Reshaping a minibinder against a TetR/AcrR family regulator

The starting design was a 65-residue minibinder with two helices joined by a loop, both lying against a largely helical surface of a TetR/AcrR family transcriptional regulator from Rhodobacterales.

Target sequence: MRRALDAAHLLMIEGGFDEVQLSHISRESGVSTGSLYHHFGSKEGIIIRLVEEFTESAKADLAALSFESASFDQRLALLLDLTCKLFRDNSELYRSTAERVKTMPNIWAPLRQLRGAFEERMVEQLADELVEMGVSAPDAAIHRMVQAVLGILTHSVVFGSGPVHVDADDLEAQIFTIGRAVLLLPEA

Starting binder: MSEEEREERREQAIEALRYLLPYVVDWYEELSSSDDDFSEEVIEEFIILLRILIRAKQSLAKLEA

Here is the predicted structure of the unmutated complex.
Amino acid sequence: MRRALDAAHLLMIEGGFDEVQLSHISRESGVSTGSLYHHFGSKEGIIIRLVEEFTESAKADLAALSFESASFDQRLALLLDLTCKLFRDNSELYRSTAERVKTMPNIWAPLRQLRGAFEERMVEQLADELVEMGVSAPDAAIHRMVQAVLGILTHSVVFGSGPVHVDADDLEAQIFTIGRAVLLLPEA
Amino acid sequence: MSEEEREERREQAIEALRYLLPYVVDWYEELSSSDDDFSEEVIEEFIILLRILIRAKQSLAKLEA
């Protein structure tokens, strides 16, 4: 099973979820198509498993972040830099997932959970200082900022266009600037 | 609110508008020019950005009144 998932992950990185087919995985991994069907049930089962493993790994990276002695801006940068890294390093996964939400509605659920984990971590690290900075509803401000940042990054990977690209040398600086501006936006 | 705090808040609202507007415009152009059906999730991300722009405009109007 581990060999099959590694092969599927490689195929996904090289050509998106269209390349994640049982025959291709069998050829790449040496695991029989019969065994693949037994373990995963379908191509869709393998794809969902890949998205789940990605989000589990991303949650572990998020939990491993250290905020010791970090300023507010440094904490925000650490959290947003990880988000940028995930999109940059996994753009084909994000693009392929977005393309399949209509036909595989369960495919998006692990990414929604990952978004929730990011927001929870950001509330833990930023909310008290946001109140001190005059943001009266810090949870809502964080939610709004996360939605904006994810929307911008999703746009870049889905369309391959836009003012900020995931491949830009200054991606982290741009996302930090935008995120901070949205986060500190005055209440309406 | 002090005059310094008011100016800071105004600058934050202007900054949010400045940085987000190009994405909303570009996103709208992509959605309107494509024959493809887009997922509900993609459309929702666009709507969220639009709501944030509206909030920034409302905040700016309150600060300038």
């Amino acid at each position: 099973m581990r060999r099959a998932l590694d092969a599927a992950h490689l195929l996904m990185i090289e050509g998106g979820f269209d390349e994640v087919q049982l025959s291709h995985i069998s050829r790449e991994s040496g695991v029989s198509t019969g065994s693949l069907y037994h373990h995963f049930g379908s191509k869709e089962g393998i794809i969902i498993r890949l998205v789940e493993e990605f989000t589990e790994s991303a949650k572990a990276d998020l939990a491993a972040l250290s905020f010791e002695s970090a300023s507010f801006d440094q904490r925000l940068a650490l959290l947003l830099d990880l988000t940028c890294k995930l999109f940059r390093d996994n753009s084909e996964l994000y693009r392929s997932t977005a393309e399949r939400v209509k036909t595989m509605p369960n495919i998006w659920a692990p990414l929604r959970q990952l978004r929730g984990a990011f927001e929870e971590r950001m509330v833990e690290q930023l909310a008290d200082e946001l109140v001190e900075m005059g943001v009266s509803a810090p949870d809502a401000a964080i939610h709004r900022m996360v939605q904006a940042v994810l929307g911008i990054l999703t746009h870049s990977v889905v369309f391959g266009s836009g003012p900020v690209h995931v491949d830009a040398d200054d991606l982290e600086a741009q996302i930090f600037t935008i995120g901070r501006a949205v986060l500190l936006l005055p209440e309406a | 609110m002090s005059e310094e705090e008011r100016e800071e808040r105004r600058e934050q609202a202007i900054e949010a508008l400045r940085y987000l507007l190009p994405y909303v415009v570009d996103w709208y152009e992509e959605l309107s020019s494509s024959d493809d059906d887009f997922s509900e999730e993609v459309i929702e991300e666009f709507i969220i950005l639009l709501r944030i722009l509206i909030r920034a405009k409302q905040s700016l109007a309150k600060l300038e009144a």

The binder's first helix ran past the target's Ala181, Pro163 and His155, its loop reached Val101, and its second helix returned past Ala148 and Arg144 to Pro186. Below, residues numbered above 65 are always the target's, and the rest are the binder's.

Every structure and binding outcome here is a computer prediction, not a measurement. Each candidate was built from, and compared with, the best design so far, called the template.

The first candidate carried glutamate in place of Tyr23 and phenylalanine in place of Trp27, and the modelled interface improved. Glu23 gave up tyrosine's contact with Ile178 but kept its hydrogen bond to the Val164 backbone and added one to His155. The smaller Phe27 left Gly151 while staying against His155 and Phe159. A carboxylate is a plausible partner for histidine, although either substitution could have been responsible. Both entered the template.

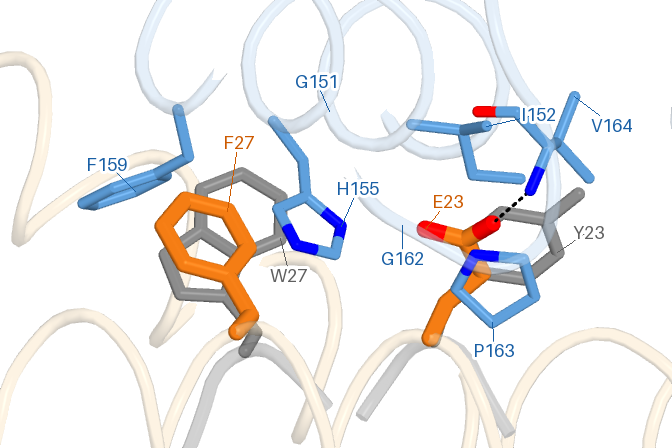
Glutamate for Tyr23 and phenylalanine for Trp27 near His155, Phe159 and Val164, with old side chains gray, new ones orange and target residues blue. Dashes in these pictures mark polar contacts in a single prediction; the text goes by what most predictions agree on, which may be fewer bonds.

With aspartate in place of both Glu23 and Ile52, the modelled interface deteriorated sharply, and no reliable pose emerged. Ile52 had rested on Arg144, Gln147, Ala148 and Val182, a partly nonpolar patch where a charge could be costly. The shorter Asp23 may also have fallen short of glutamate's partners.

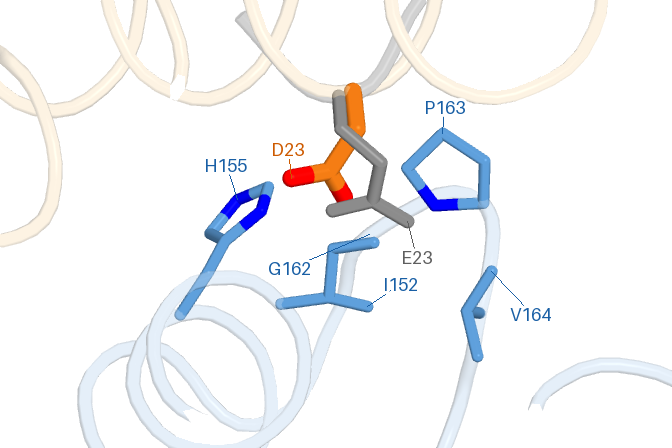
Aspartate for Glu23 near the target's Ile152, His155 and Val164.

Tyrosine in place of Arg55 improved the modelled interface. The arginine had formed a salt bridge with Glu187, but also sat close to the like charge of Arg144. Tyr55 hydrogen-bonded to Arg144 and the Ala188 backbone, and its ring lay against Leu185 and Glu187. Relief of the repulsion and the added packing probably outweighed the lost salt bridge. Tyr55 was carried forward.

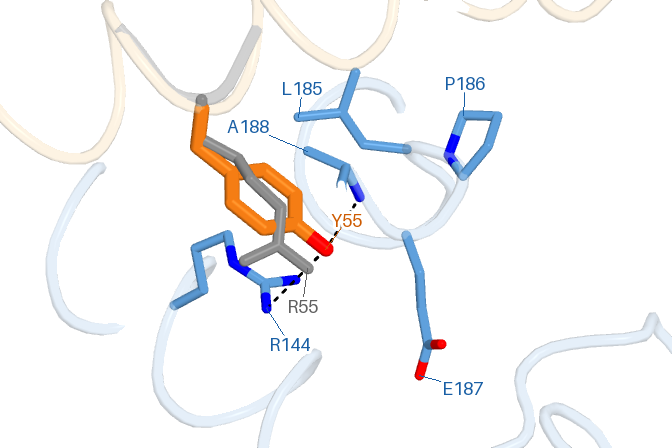
Tyrosine for Arg55 among the target's Arg144, Leu185, Glu187 and Ala188.

The next candidate put glycine in place of Ala16, phenylalanine in place of Pro22, tyrosine in place of Glu23 and glutamate in place of Leu31. The modelled interface deteriorated greatly, leaving the binder's position uncertain. Glycine can loosen a helix, and Glu31 brought charge where leucine had met Phe159. Tyr23 had been compatible with the starting pose, so it cannot simply be blamed.

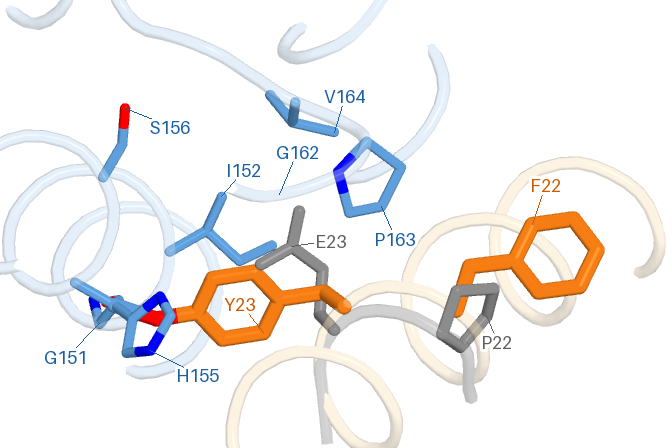
Tyrosine for Glu23 and phenylalanine for Pro22 near the target's His155, Pro163 and Val164.

Phenylalanine in place of Leu49 made the modelled interface deteriorate. Leucine had fitted against Ala148, Gly151 and Ile152, whereas the ring lost Gly151, and contacts shifted elsewhere in the binder. This patch, where small target residues let the helices approach closely, seems to suit leucine's shape better than a rigid ring.

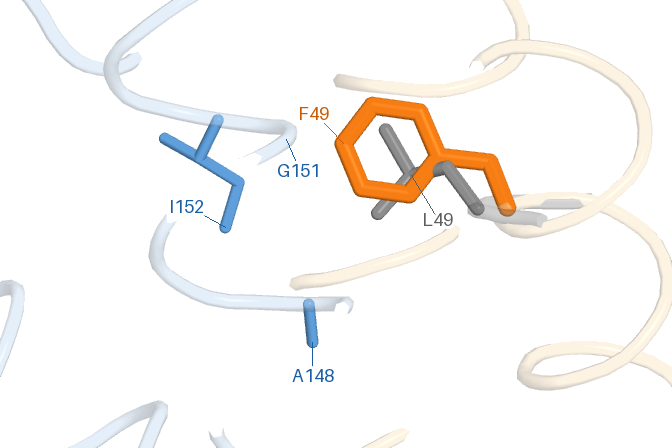
Phenylalanine for Leu49 beside the target's Ala148, Gly151 and Ile152.

Arginine in place of Tyr19, aspartate in place of Glu23, tyrosine in place of Phe27 and proline in place of Leu31 together brought a severe deterioration, with no dependable model of the complex. Tyr19 had covered Val164, Gln174 and Ile178, while Phe27 and Leu31 had both met Phe159. Proline may have disrupted the helix, but the individual effects could not be separated.

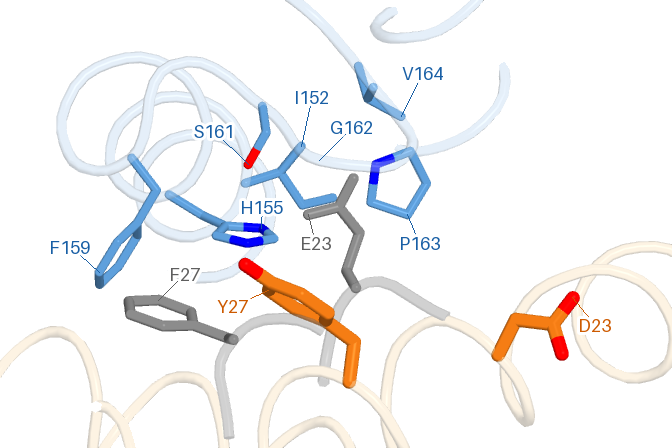
Tyrosine for Phe27 and aspartate for Glu23, overlaid on the earlier design's pose near His155 and Phe159.

When proline stood alone in place of Ala16, the modelled interface deteriorated drastically and the binder could not be placed with confidence. Alanine had sat against the target's Ala181. Proline lacks the backbone hydrogen that a helix uses for bonding, so it probably distorted this closely fitted stretch.

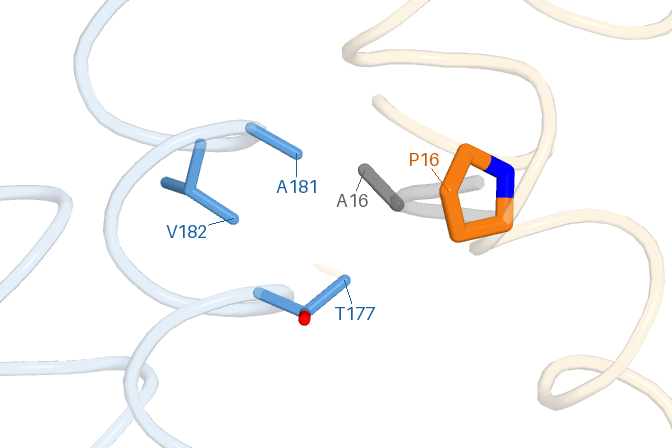
Proline for Ala16, overlaid on the earlier design's pose near Thr177, Ala181 and Val182.

Methionine in place of Leu20 left the modelled interface essentially unchanged. Leucine had only grazed Ala148, Ile152 and Val182. The flexible methionine settled against Ala148, while the binder's Val42 lost contact with Ala98. Either nonpolar side chain appeared acceptable, and the template kept leucine.

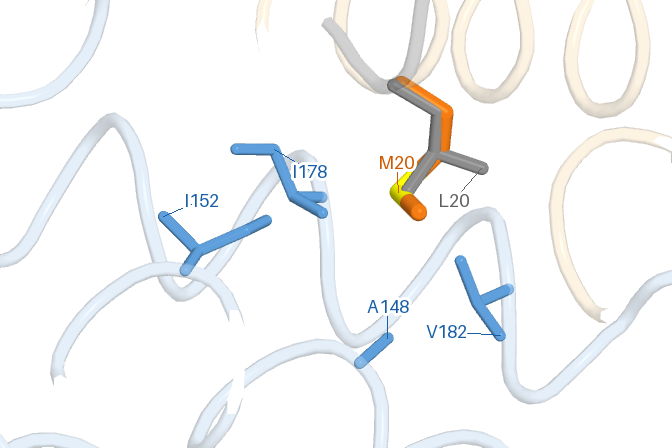
Methionine for Leu20 near the target's Ala148, Ile152 and Val182.

A steep deterioration of the modelled interface followed from arginine in place of Glu23, which yielded no trustworthy pose. Glutamate had nestled against Ile152 and Pro163 while hydrogen-bonding to His155 and the Val164 backbone. Arginine is longer, positive and unable to accept hydrogen bonds through its side chain, which probably made it a poor match.

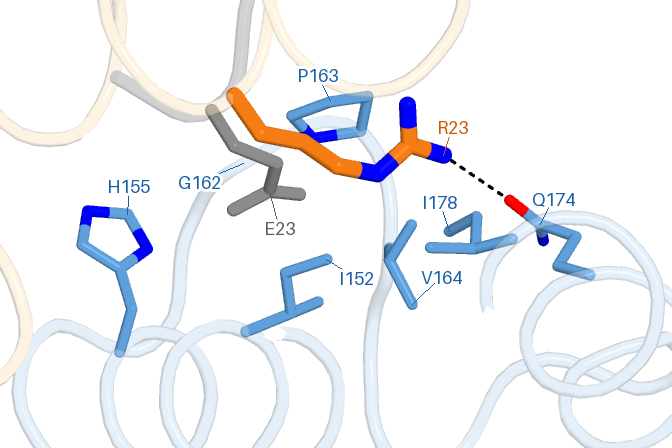
Arginine for Glu23 near the target's Ile152, His155, Pro163 and Val164.

With threonine in place of Glu23 and tryptophan in place of Glu30, the modelled interface deteriorated. Thr23 touched Ile152 and His155 but made neither of glutamate's hydrogen bonds. Trp30 stayed on Phe159 but dropped the bond to Ser161, and the binder's Asp26 lost its bond to His155. The thinning of this polar network is a likely explanation.

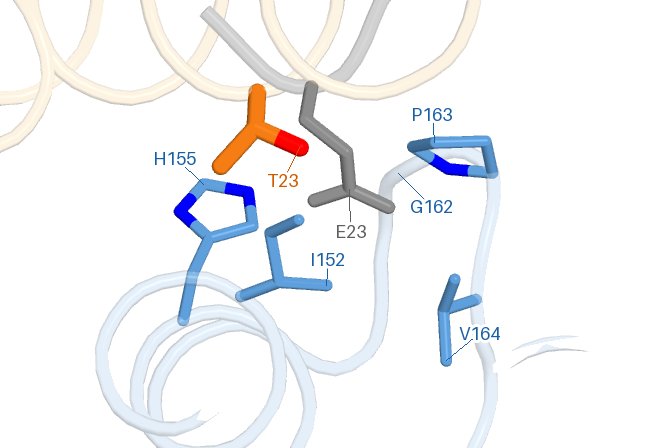
Threonine for Glu23 near the target's Ile152, His155 and Val164.

Asparagine in place of Ser34 and glutamine in place of Glu45 improved the modelled interface. Ser34 had no regular partner, and Asn34 just brushed Phe159. Gln45 rested on Thr154, giving up glutamate's contact with Gly151 and its salt bridge to Arg115. A neutral side chain may be easier to bury there, though the contacts do not clearly explain the gain. Both substitutions joined the template.

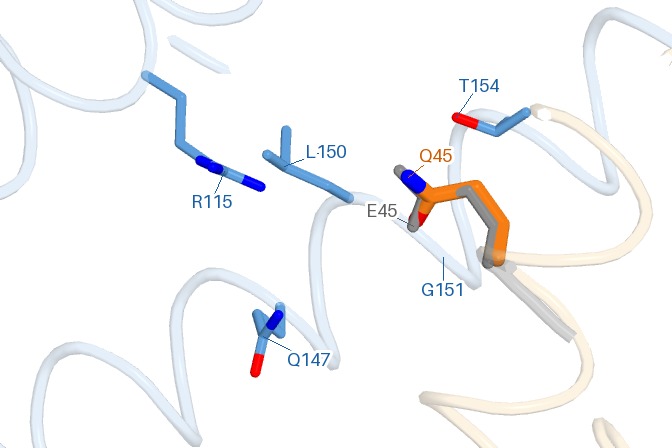
Glutamine for Glu45 near the target's Arg115, Gly151 and Thr154.

Aspartate in place of Glu41, paired with phenylalanine in place of Ala56, caused the modelled interface to deteriorate markedly. Asp41 kept the contacts with Val101 and Trp108 but lost the salt bridge to Arg112. Phe56 reached beyond Leu185 to Ala181 and Val182, while the binder's Arg9, Gln12 and Ala16 lost their packing on Pro186, Leu184 and Ala181, respectively. The ring may have crowded the first helix out of position.

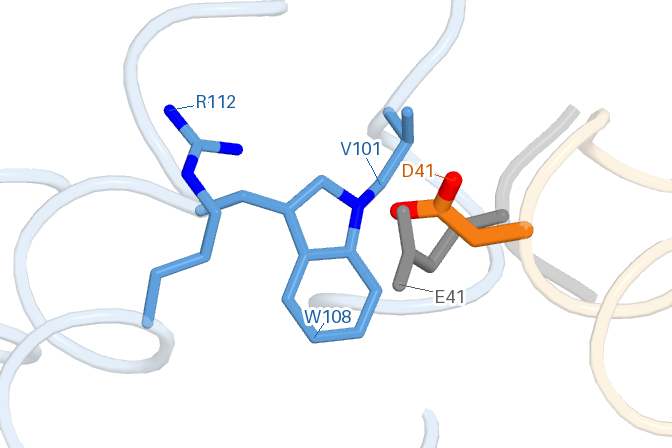
Aspartate for Glu41 beside the target's Val101, Trp108 and Arg112.

Tyrosine in place of Arg9 led to a large deterioration of the modelled interface, with no convincing pose. Arginine had hydrogen-bonded to the Met133 backbone and lain against Pro186. Its long, flexible side chain may reach backbone oxygens that a stiff ring cannot.

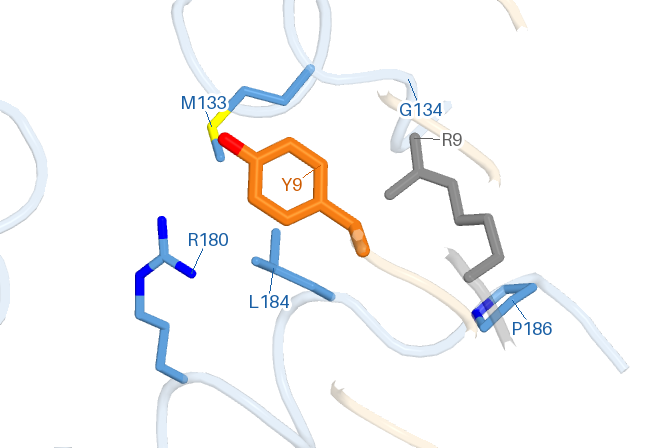
Tyrosine for Arg9, overlaid on the earlier design's pose near Met133, Leu184 and Pro186.

With isoleucine in place of Glu15, the modelled interface improved. Glutamate had touched Thr177 and Ala181 without forming a hydrogen bond or salt bridge. Ile15 contacted only Ala181, which the binder's Gln12 now also reached. A nonpolar group probably suited alanine's methyl better than an unpaired charge did. The template took on Ile15.

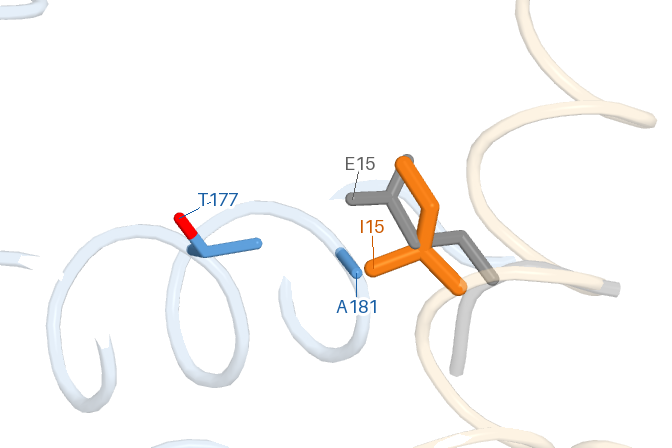
Isoleucine for Glu15 beside the target's Thr177 and Ala181.

Alanine in place of Ser39 and phenylalanine in place of Glu41 made the modelled interface deteriorate badly, and no pose could be trusted. Ser39 had hydrogen-bonded to the Ala98 backbone, and Glu41 had paired with Arg112. The new side chains could supply neither interaction, which may have loosened the loop end of the binder.

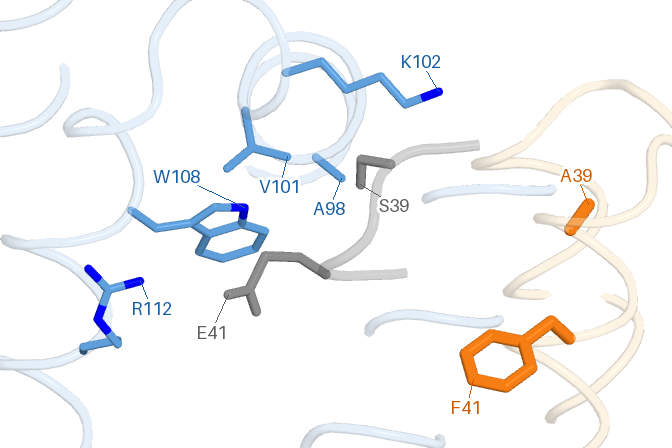
Phenylalanine for Glu41 and alanine for Ser39, overlaid on the earlier design's pose near Ala98, Trp108 and Arg112.

Threonine in place of Ala16, again with phenylalanine in place of Glu41, produced a major deterioration of the modelled interface and an unresolved pose. Branched threonine may fit poorly against Ala181. Phe41 was shared with the previous candidate, which raised a suspicion about it without isolating its effect.

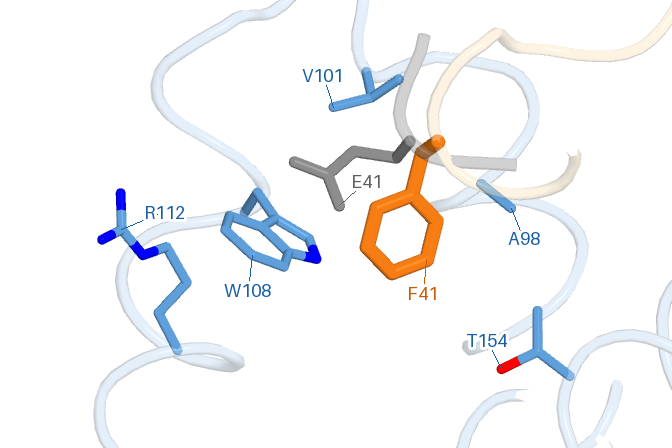
Phenylalanine for Glu41 near the target's Val101, Trp108 and Arg112.

Another candidate combined aspartate in place of Glu30, valine in place of Phe38, alanine in place of Ser39 and phenylalanine in place of Glu41, and the modelled interface improved. Asp30 kept glutamate's bond to Ser161 and added one to His155. Val38 only skimmed Phe159, but the binder's Asn34 and Val42 now pressed against that ring. Ala39 moved to Glu99, and Phe41 lay on Ala98, Val101 and Trp108, a good setting for an aromatic group. Since Ala39 and Phe41 had fared so poorly as a pair, Asp30, Val38 or both evidently changed their context, perhaps by letting the loop resettle. All four were carried forward.

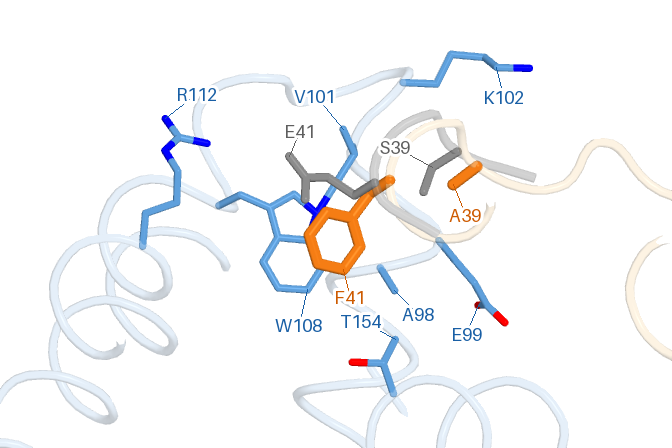
Phenylalanine for Glu41 and alanine for Ser39 near the target's Ala98, Glu99, Val101 and Trp108.

Aspartate in place of Gln45 and valine in place of Ser59 brought a deterioration of the modelled interface. Asp45 traded Thr154 for Gly151 and restored a negative charge. Val59 still touched Pro186 but lost serine's hydrogen bond to its backbone and the contact with Leu185. Either change could account for the decline, and neither was kept.

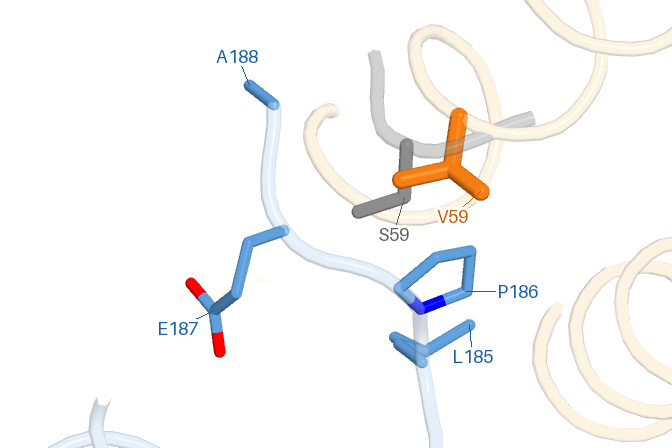
Valine for Ser59 beside the target's Leu185 and Pro186.

The best design overall was therefore the template holding Ile15, Glu23, Phe27, Asp30, Asn34, Val38, Ala39, Phe41, Gln45 and Tyr55. Its interface was confidently modelled and greatly improved over the start.

Final binder: MSEEEREERREQAIIALRYLLPEVVDFYEDLSSNDDDVAEFVIEQFIILLRILIYAKQSLAKLEA

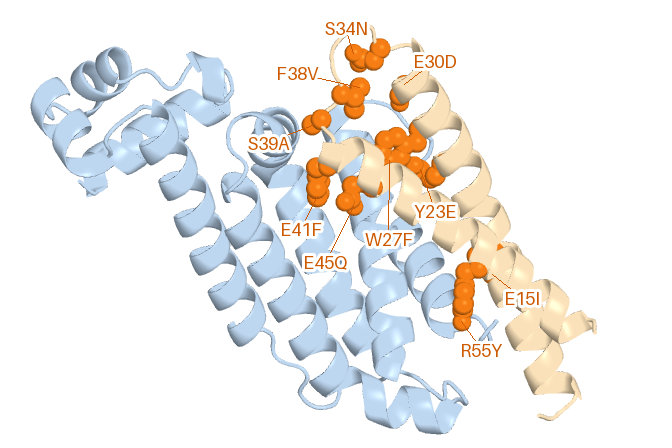
The final complex, with the target pale blue, the binder pale orange and side chains that differ from the start as orange spheres.

For this target, the predictions favor a polar cluster flanked by well-fitted nonpolar side chains. Glu23, Asp26 and Asp30 supply hydrogen bonds to the target's His155, while Phe27, Leu31 and Val42 surround Phe159. Ile15 and a small Ala16 suit Ala181, and Leu49 and Ile52 cover the surface around Ala148. Near the end of the target chain, the models favor Tyr55 beside Arg144, with Arg9 and Ser59 bonding to the backbone. Neutral Gln45 fits beside Thr154, and Phe41 suits Trp108, though it prospered only with accompanying changes at positions 30, 38 and 39.

The clearest things to avoid, each tested alone, are proline at 16, arginine at 23 or 55, tyrosine at 9 and phenylalanine at 49. Combined substitutions suggest, less firmly, that the predictions also disfavor short side chains at 23, charge at 45 or 52, and bulk at 56.